The binder covered a face of a bacterial transferase hexapeptide repeat protein where short strands and loops lie side by side. This surface mixes exposed aromatic and aliphatic side chains with asparagines and accessible backbone, and the 64-residue minibinder lay across it with its second and third helices.

Target sequence: MEEIRIDLTKQSPEEIQKAKDLEILIFKYNHAMPFTTEYNELMQKLFEGKLGKNSVVKAPVSGTRFSNVTIGDNVYVNSGCLIMGGGGITIDDNTMIAANVQLISNNHDLKQRQIITCKPVHIKKNAWIGAGATILPGVTIGENSVVGAGSVVTKNVEDNVVVAGNPAKIIKRIEN

Starting binder sequence: SKLTIEELYELAIKGELTIEQLQQFNKLTMKKINELMEEGDAEGFDEFVERVIEEGLIKFAENN

Co-folded model of the target and the binder:
């Protein structure tokens, strides 16, 4: 999976406007009254129709490039999450994401800070991501895997395991 | 023998869910969340999410 590089100083007027429009939309959503039609409509708009059936991303939410984010069916994303979509983020069905989780698919080049470096994040189905966990660019979380609260996941997590810590390590295998 | 969401939660905090039970736990949890949202039960929604999604993983970490 190759790193994609984007020079932020060379974006088109349309790309700049799209980023501004998203920032405004996030502000509107984060200040909308919960349990209203407006709240639910704004939530759907955030992801341009790529928020699956029965899925929720609870306000407040922060981040960039939600157009690169795809969320499957029956996914719950609790409040306070950061969703940095520069490299793409895919969250598959039936995944639970606790509060204040950071999903980070982009970083900055160390020497040329105007360039963001992008690697996709993929959270496979039936995962459970603990509060305050950080998922770094390029990481895949395997099916049915659990990430302990506060963990920093720096490498791919295989299916059917529990990882915890910074950097996260396998602490348990989930059995049949 | 299908377990209730409460029984699955107790297994979850002990780190004892099987793969099939984890899949069922996530499905039942999301079903309950959607029911509470549809009913407009803000207090029930907040209590359930805090207990099942947030506190469950903290208790799991403490027990393992």
């Amino acid at each position: 999976m190759e790193e994609i590089r984007i020079d932020l100083t060379k974006q088109s007027p349309e790309e700049i406007q799209k980023a501004k429009d998203l920032e405004i939309l996030i502000f509107k959503y984060n200040h909308a009254m919960p349990f209203t039609t407006e709240y639910n409509e704004l939530m759907q708009k955030l992801f341009e129709g790529k928020l699956g059936k029965n899925s929720v991303v609870k306000a407040p939410v922060s981040g960039t490039r939600f157009s690169n984010v795809t969320i499957g069916d029956n996914v719950y994303v609790n409040s306070g999450c950061l969703i940095m979509g520069g490299g793409g983020i895919t969250i598959d069905d039936n995944t639970m994401i606790a509060a204040n989780v950071q999903l980070i698919s982009n970083n900055h080049d160390l020497k040329q800070r105007q360039i963001i470096t992008c690697k996709p994040v993929h959270i496979k189905k039936n995962a459970w991501i603990g509060a305050g966990a950080t998922i770094l660019p390029g990481v895949t979380i395997g099916e049915n895997s659990v990430v302990g609260a506060g963990s920093v996941v720096t490498k791919n997590v295989e299916d059917n395991v529990v990882v915890a810590g910074n950097p996260a390590k396998i602490i348990k295998r989930i059995e049949n | 023998s299908k377990l209730t969401i409460e029984e699955l939660y107790e297994l979850a905090i002990k780190g004892e869910l099987t793969i099939e039970q984890l899949q069922q736990f996530n499905k039942l949890t999301m079903k309950k969340i959607n029911e509470l949202m549809e009913e407009g039960d803000a207090e029930g929604f907040d209590e359930f999410v805090e207990r099942v999604i947030e506190e469950g993983l903290i208790k799991f970490a403490e027990n393992n």

All structures and binding effects here were computed rather than measured, and may be mistaken. Each design was made from, and compared with, the parent sequence, meaning the best one up to that point.

## Design 1: N34->H

Binder N34, in helix 2, rested against target N54 and hydrogen-bonded to its backbone. The N34->H mutation was predicted to boost affinity, and it entered the parent sequence. Histidine kept both interactions, while binder L57 gained contact with target I129 and G148. The ring may present the hydrogen bond better, though the local contacts did not explain the gain.

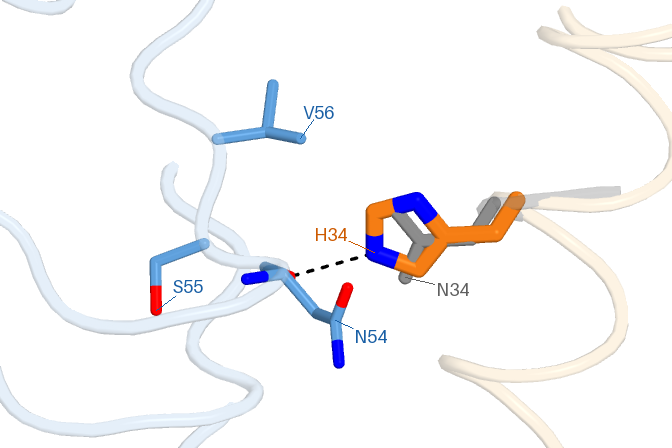
N34->H beside target N54 and V56, with the old side chain gray, the new one orange and target residues blue. Throughout, dashed lines are the polar contacts of just the one model drawn; the discussion ignores those that don't recur across predictions.

## Design 2: Q23->K

Binder Q23, in helix 2, lay against target N126 and N144, hydrogen-bonding to the latter. The Q23->K variant lost predicted affinity and was dropped. Lysine only grazed the two asparagines. A neutral amide, able to both donate and accept hydrogen bonds, probably suits them better than a flexible, charged donor.

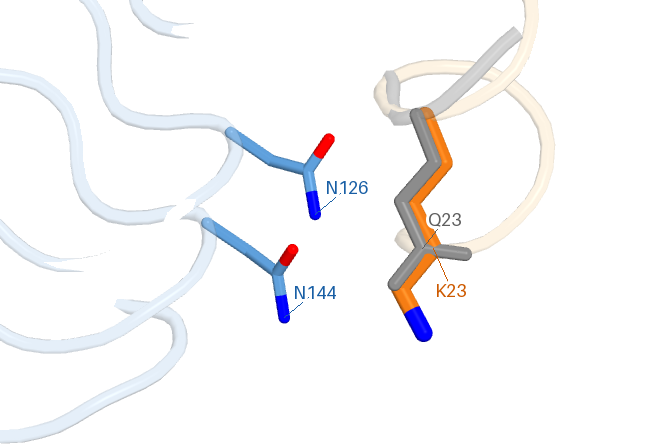
Q23->K with target N126 and N144.

## Design 3: N26->L and T29->Y

In helix 2, binder N26 hydrogen-bonded to the backbone of target N94, N126 and A127, and both it and T29 touched target M96. With N26->L and T29->Y, modelled binding suffered badly, and neither was kept. L26 met target M96 and N126 without those bonds, and Y29 reached Y76 as well as M96. Lost hydrogen bonds or added bulk could each have been responsible.

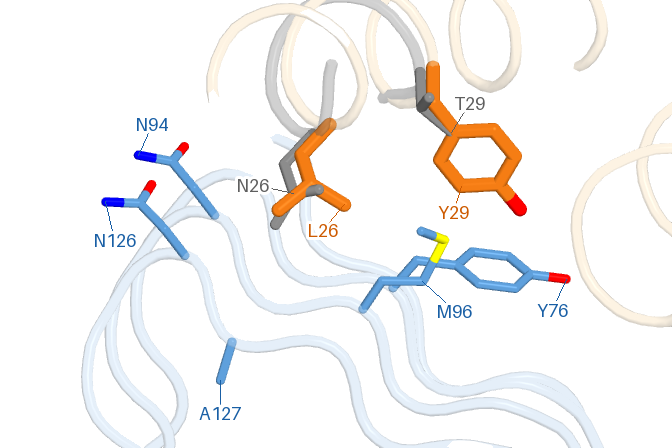
N26->L and T29->Y with target Y76, N94, M96, N126 and A127.

## Design 4: M30->A and D46->Y

Binder M30, in helix 2, lay across target N74, V75 and Y76, while D46, in helix 3, formed a salt bridge with target K58. Together, M30->A and D46->Y severely compromised predicted affinity and were discarded. Alanine reached only target N74, and tyrosine met F35 instead of K58. Losing both hydrophobic cover and a charge pair probably hurt, in unknown shares.

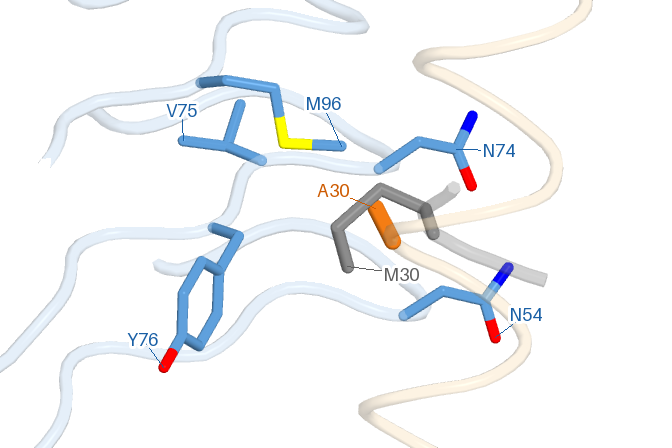
M30->A with target N74, V75 and Y76.

## Design 5: L22->I and A42->G

Binder L22, in helix 2, touched target N144, and A42, in helix 3, sat against target F35. The variant with L22->I and A42->G lost much of its computed affinity and was set aside. Isoleucine added target I174, but binder I19 lost that contact, and glycine scarcely reached target F35. Glycine can also loosen a helix, though either change might have been at fault.

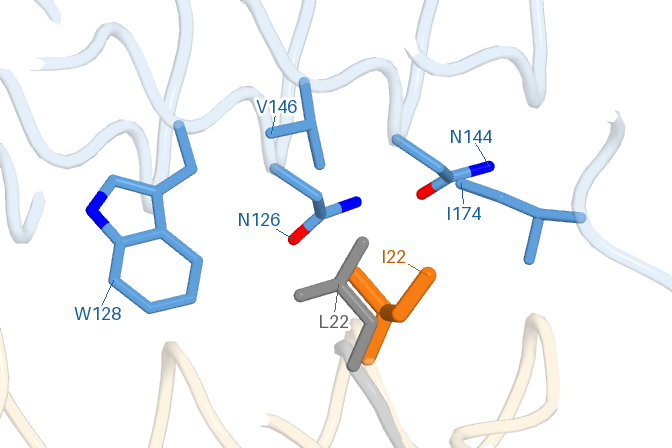
L22->I with target W128, N144 and I174.

## Design 6: I33->W

Binder I33, in helix 2, leaned on target Y76. With I33->W, predicted binding suffered greatly, and the parent sequence stood. No reliable bound arrangement emerged, so the new contacts were unknown. The indole may have been too large for a spot where several binder side chains already surrounded the tyrosine.

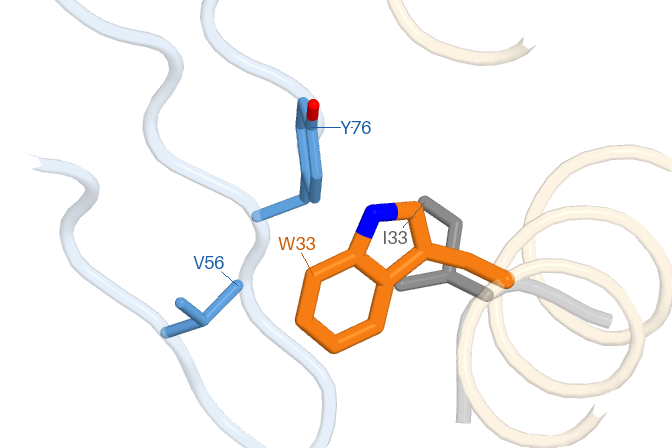
I33->W with target V56 and Y76.

## Design 7: I19->V

Binder I19, early in helix 2, touched target N144, N160, I174 and E175, with a backbone-to-backbone hydrogen bond to E175. The I19->V mutation raised predicted affinity and joined the parent sequence. Valine kept that bond and traded packing against target E175 for N176. Being one carbon smaller, it may fit more comfortably beside the end of the target chain.

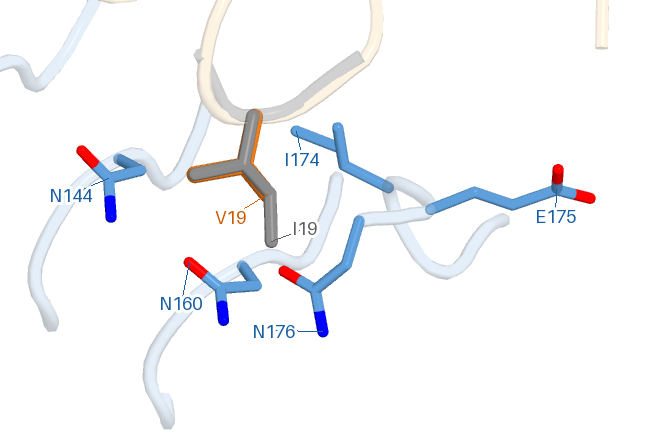
I19->V with target N144, N160, I174, E175 and N176.

## Design 8: E54->Y

Binder E54, in helix 3, lay over target A98 and A99, hydrogen-bonding to N78 and the A99 backbone. The E54->Y variant showed a large loss of predicted affinity and was not retained. Tyrosine touched only target A131, and both bonds disappeared. The site appeared to favor a slim carboxylate able to accept hydrogen bonds from two partners.

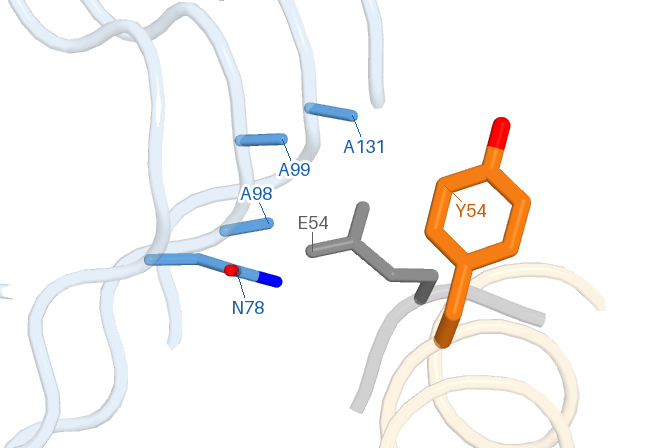
E54->Y with target N78, A98, A99 and A131.

## Design 9: L22->V

Binder L22 now contacted target W128 as well as N144. With L22->V, computed binding was essentially unaffected, and the parent sequence kept leucine. Valine retained target N144 and exchanged W128 for I174, suggesting that touching the tryptophan from here was dispensable.

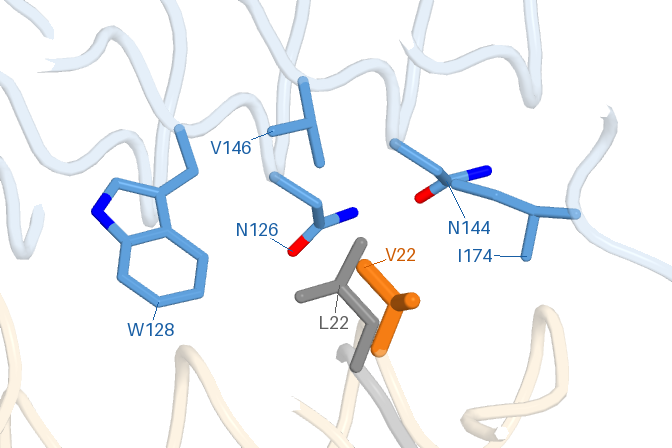
L22->V with target W128, N144 and I174.

## Design 10: D46->S

Binder D46 paired with the positive charge of target K58. The D46->S mutation compromised predicted affinity and was dropped. Short, neutral serine made no lasting contact with the target. Because this change came alone, it pointed more directly than design 4 to the value of the salt bridge.

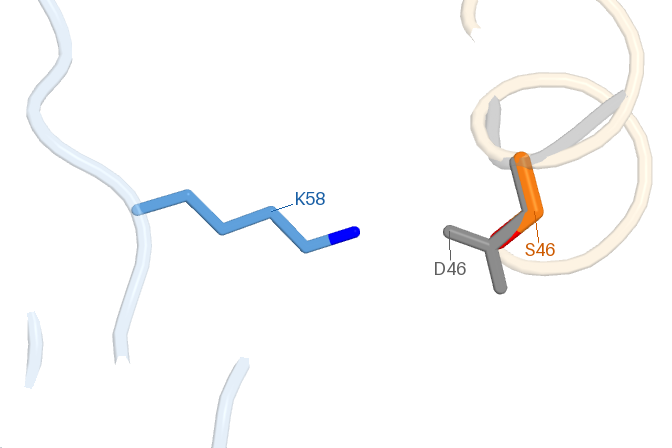
D46->S with target K58.

## Design 11: E16->F and E54->P

Binder E16, in the loop before helix 2, had no persistent target contact, whereas E54 bonded to target N78 and A99. The variant with E16->F and E54->P lost predicted affinity heavily and was discarded. Its placement on the target was too uncertain to read. Proline lacks the carboxylate and tends to break helices, but phenylalanine may also have contributed.

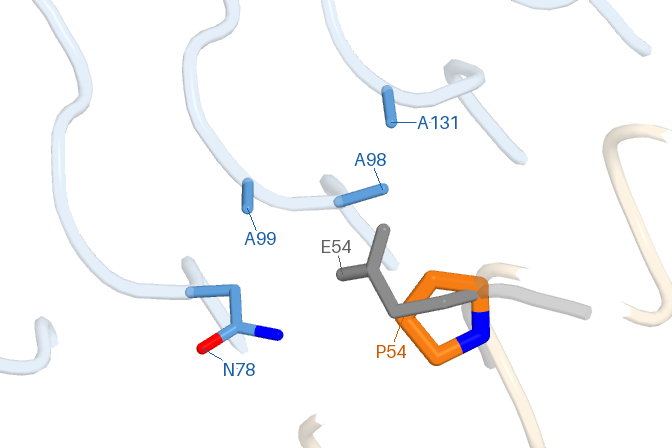
E54->P with target N78, A98 and A99.

## Design 12: I53->L

Binder I53, in helix 3, touched target Y76, M96 and A98 and made a backbone hydrogen bond to W128. With I53->L, modelled binding suffered sharply, so isoleucine stayed. Leucine touched all four residues but lost the bond, and binder N26 lost its bond to target A127. Moving the side-chain branch may have shifted how both helices sat.

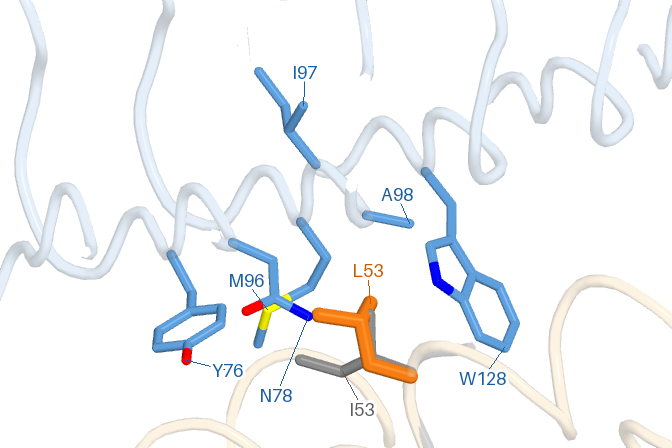
I53->L with target Y76, M96, A98 and W128.

## Design 13: F60->V

Binder F60, late in helix 3, lay against target W128, V146 and I174. The F60->V mutation cut predicted affinity severely and was rejected. Valine held no consistent target contact, probably because it was too short to span this hydrophobic patch.

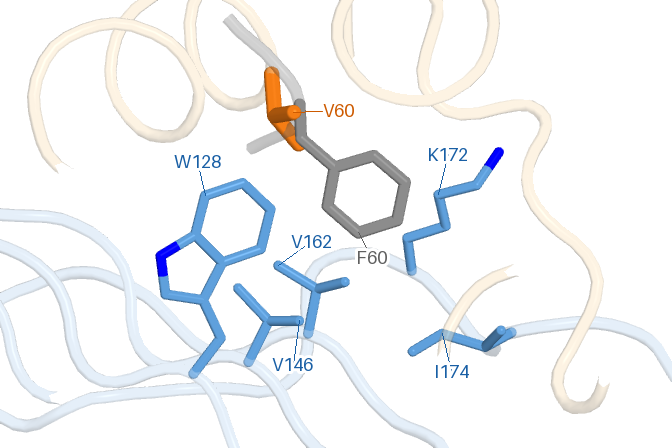
F60->V with target W128, V146 and I174.

## Design 14: L22->Q and E54->A

Binder L22 touched target W128 and N144, and E54 hydrogen-bonded to target N78 and A99. The variant with L22->Q and E54->A lost much of its expected affinity and went no further. It could not be placed on the target with confidence. Alanine cannot make glutamate's side-chain bonds, and glutamine put a polar group near the tryptophan, so either could have mattered.

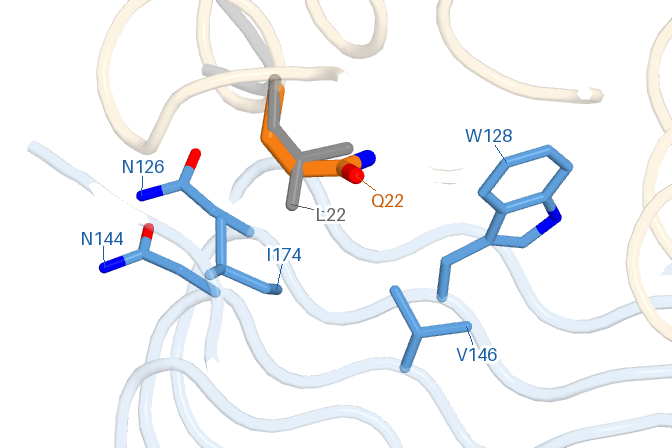
L22->Q with target W128 and N144.

## Design 15: F60->Y

Binder F60 spanned target W128, V146 and I174 with its nonpolar ring. With F60->Y, predicted binding suffered markedly, and phenylalanine remained. Tyrosine kept target V146 and met V162, but left W128 and I174. Its hydroxyl may have displaced the ring. Alongside the valine result, this suggested a need for both reach and a nonpolar tip.

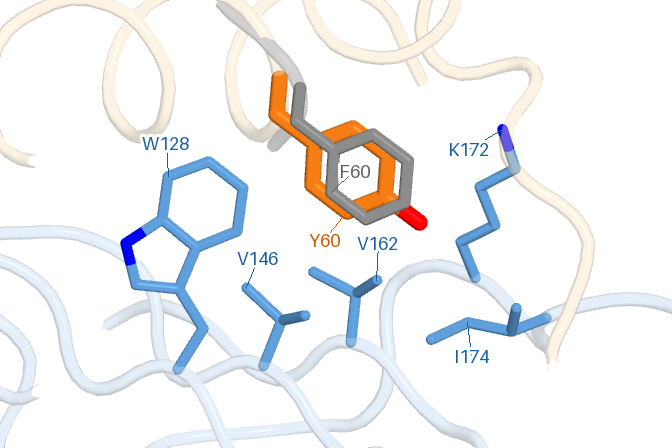
F60->Y with target W128, V146, V162 and I174.

## Design 16: L22->F

Binder L22 sat between target W128 and N144. The L22->F mutation greatly compromised computed affinity and was dropped. Phenylalanine kept both contacts and added target V146, but binder N26, K27 and L57 each lost an interaction. Since the smaller valine had been tolerated, the ring probably crowded the interface.

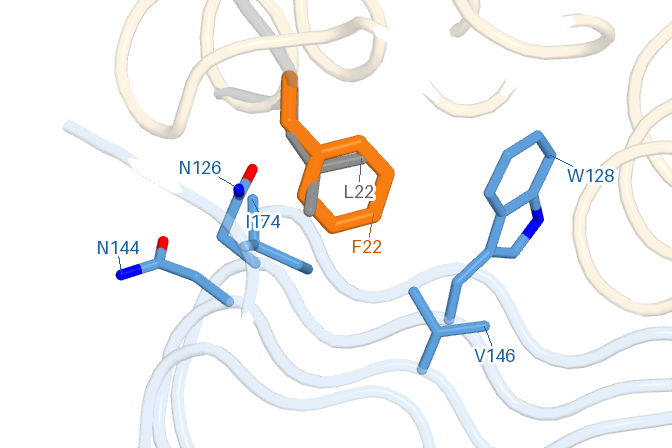
L22->F with target W128, N144 and V146.

## Design 17: A61->V and N64->S

Binder A61, in helix 3, only brushed target V162 and I171, and the terminal N64 hardly met target K172. The variant with A61->V and N64->S gained predicted affinity and became the parent sequence. Valine settled against target G148 and V162, and serine against K172. Valine may have filled the space over the glycine, but neither change was tested alone.

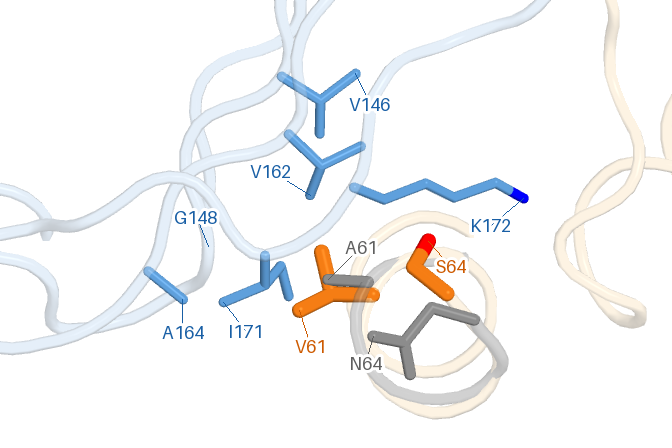
A61->V and N64->S with target G148, V162, I171 and K172.

## Design 18: F45->H

Binder F45, in helix 3, rested on target K58 and Y76. With F45->H, modelled binding stayed about the same, and the change was not adopted. Histidine kept both contacts, reached target F35 and hydrogen-bonded to Y76. The new bond may merely have offset the cost of shielding a more polar ring from water.

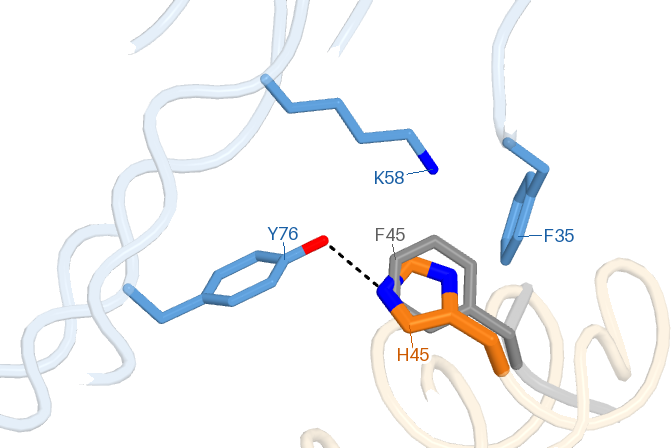
F45->H with target F35, K58 and Y76.

## Design 19: E54->F and L57->I

In helix 3, binder E54 bonded to target N78 and A99, while L57 covered target W128, I129, G130, V146 and G148. Together, E54->F and L57->I steeply reduced predicted affinity and were discarded. Phenylalanine touched only target A131, and isoleucine lost G148. The resemblance to E54->Y made the missing hydrogen bonds a plausible cause, though isoleucine's share remained unknown.

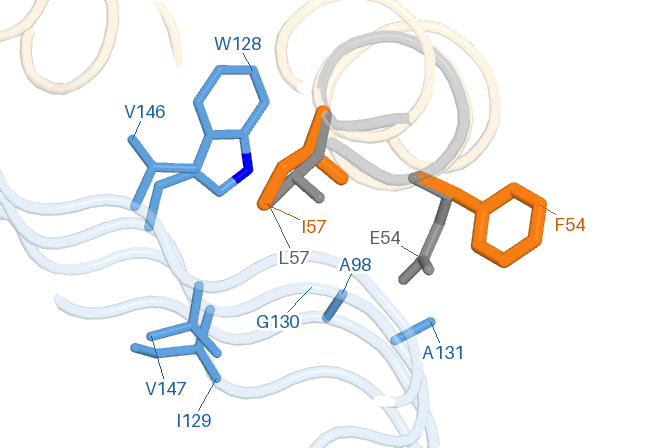
E54->F and L57->I with target A98, W128, G130, A131 and V146.

## The final design

Design 17 was the best overall, carrying I19->V, N34->H, A61->V and N64->S. It was predicted to bind far better than the starting sequence, with a confidently modelled interface.

Final binder sequence: SKLTIEELYELAIKGELTVEQLQQFNKLTMKKIHELMEEGDAEGFDEFVERVIEEGLIKFVENS

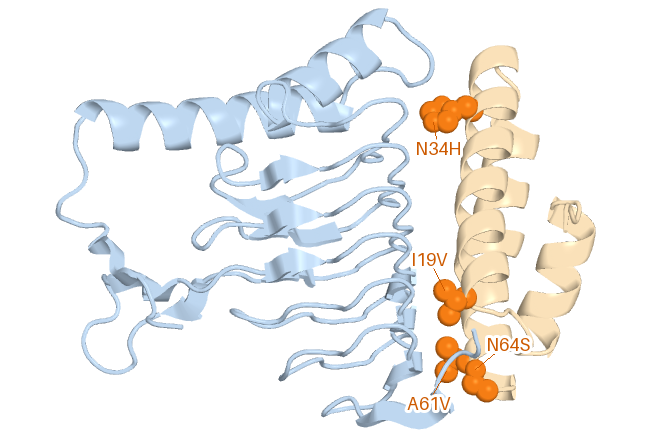
The final complex, with the target pale blue, the binder pale orange and side chains that differ from the start as orange spheres.

The predictions favored closely fitted hydrophobic side chains over target Y76, M96, W128 and V146: isoleucine at binder positions 33 and 53 and phenylalanine at 60. Binder M30 and L57 also covered this face, though neither was changed alone. Valine was preferred at binder position 19, and V61 with S64 helped as a pair. Position 22 accepted leucine or valine, and 45 phenylalanine or histidine.

Among polar contacts, the predictions favored binder Q23 at target N144, H34 at the target N54 backbone, D46 at target K58, and E54 at target N78 and A99. Binder N26 also looked worth keeping for its hydrogen bonds to target backbone, on less direct evidence. The models argued against large rings at binder positions 22, 33 and 54, against giving up either acidic contact, and against assuming that close substitutes such as I53->L or F60->Y would be harmless.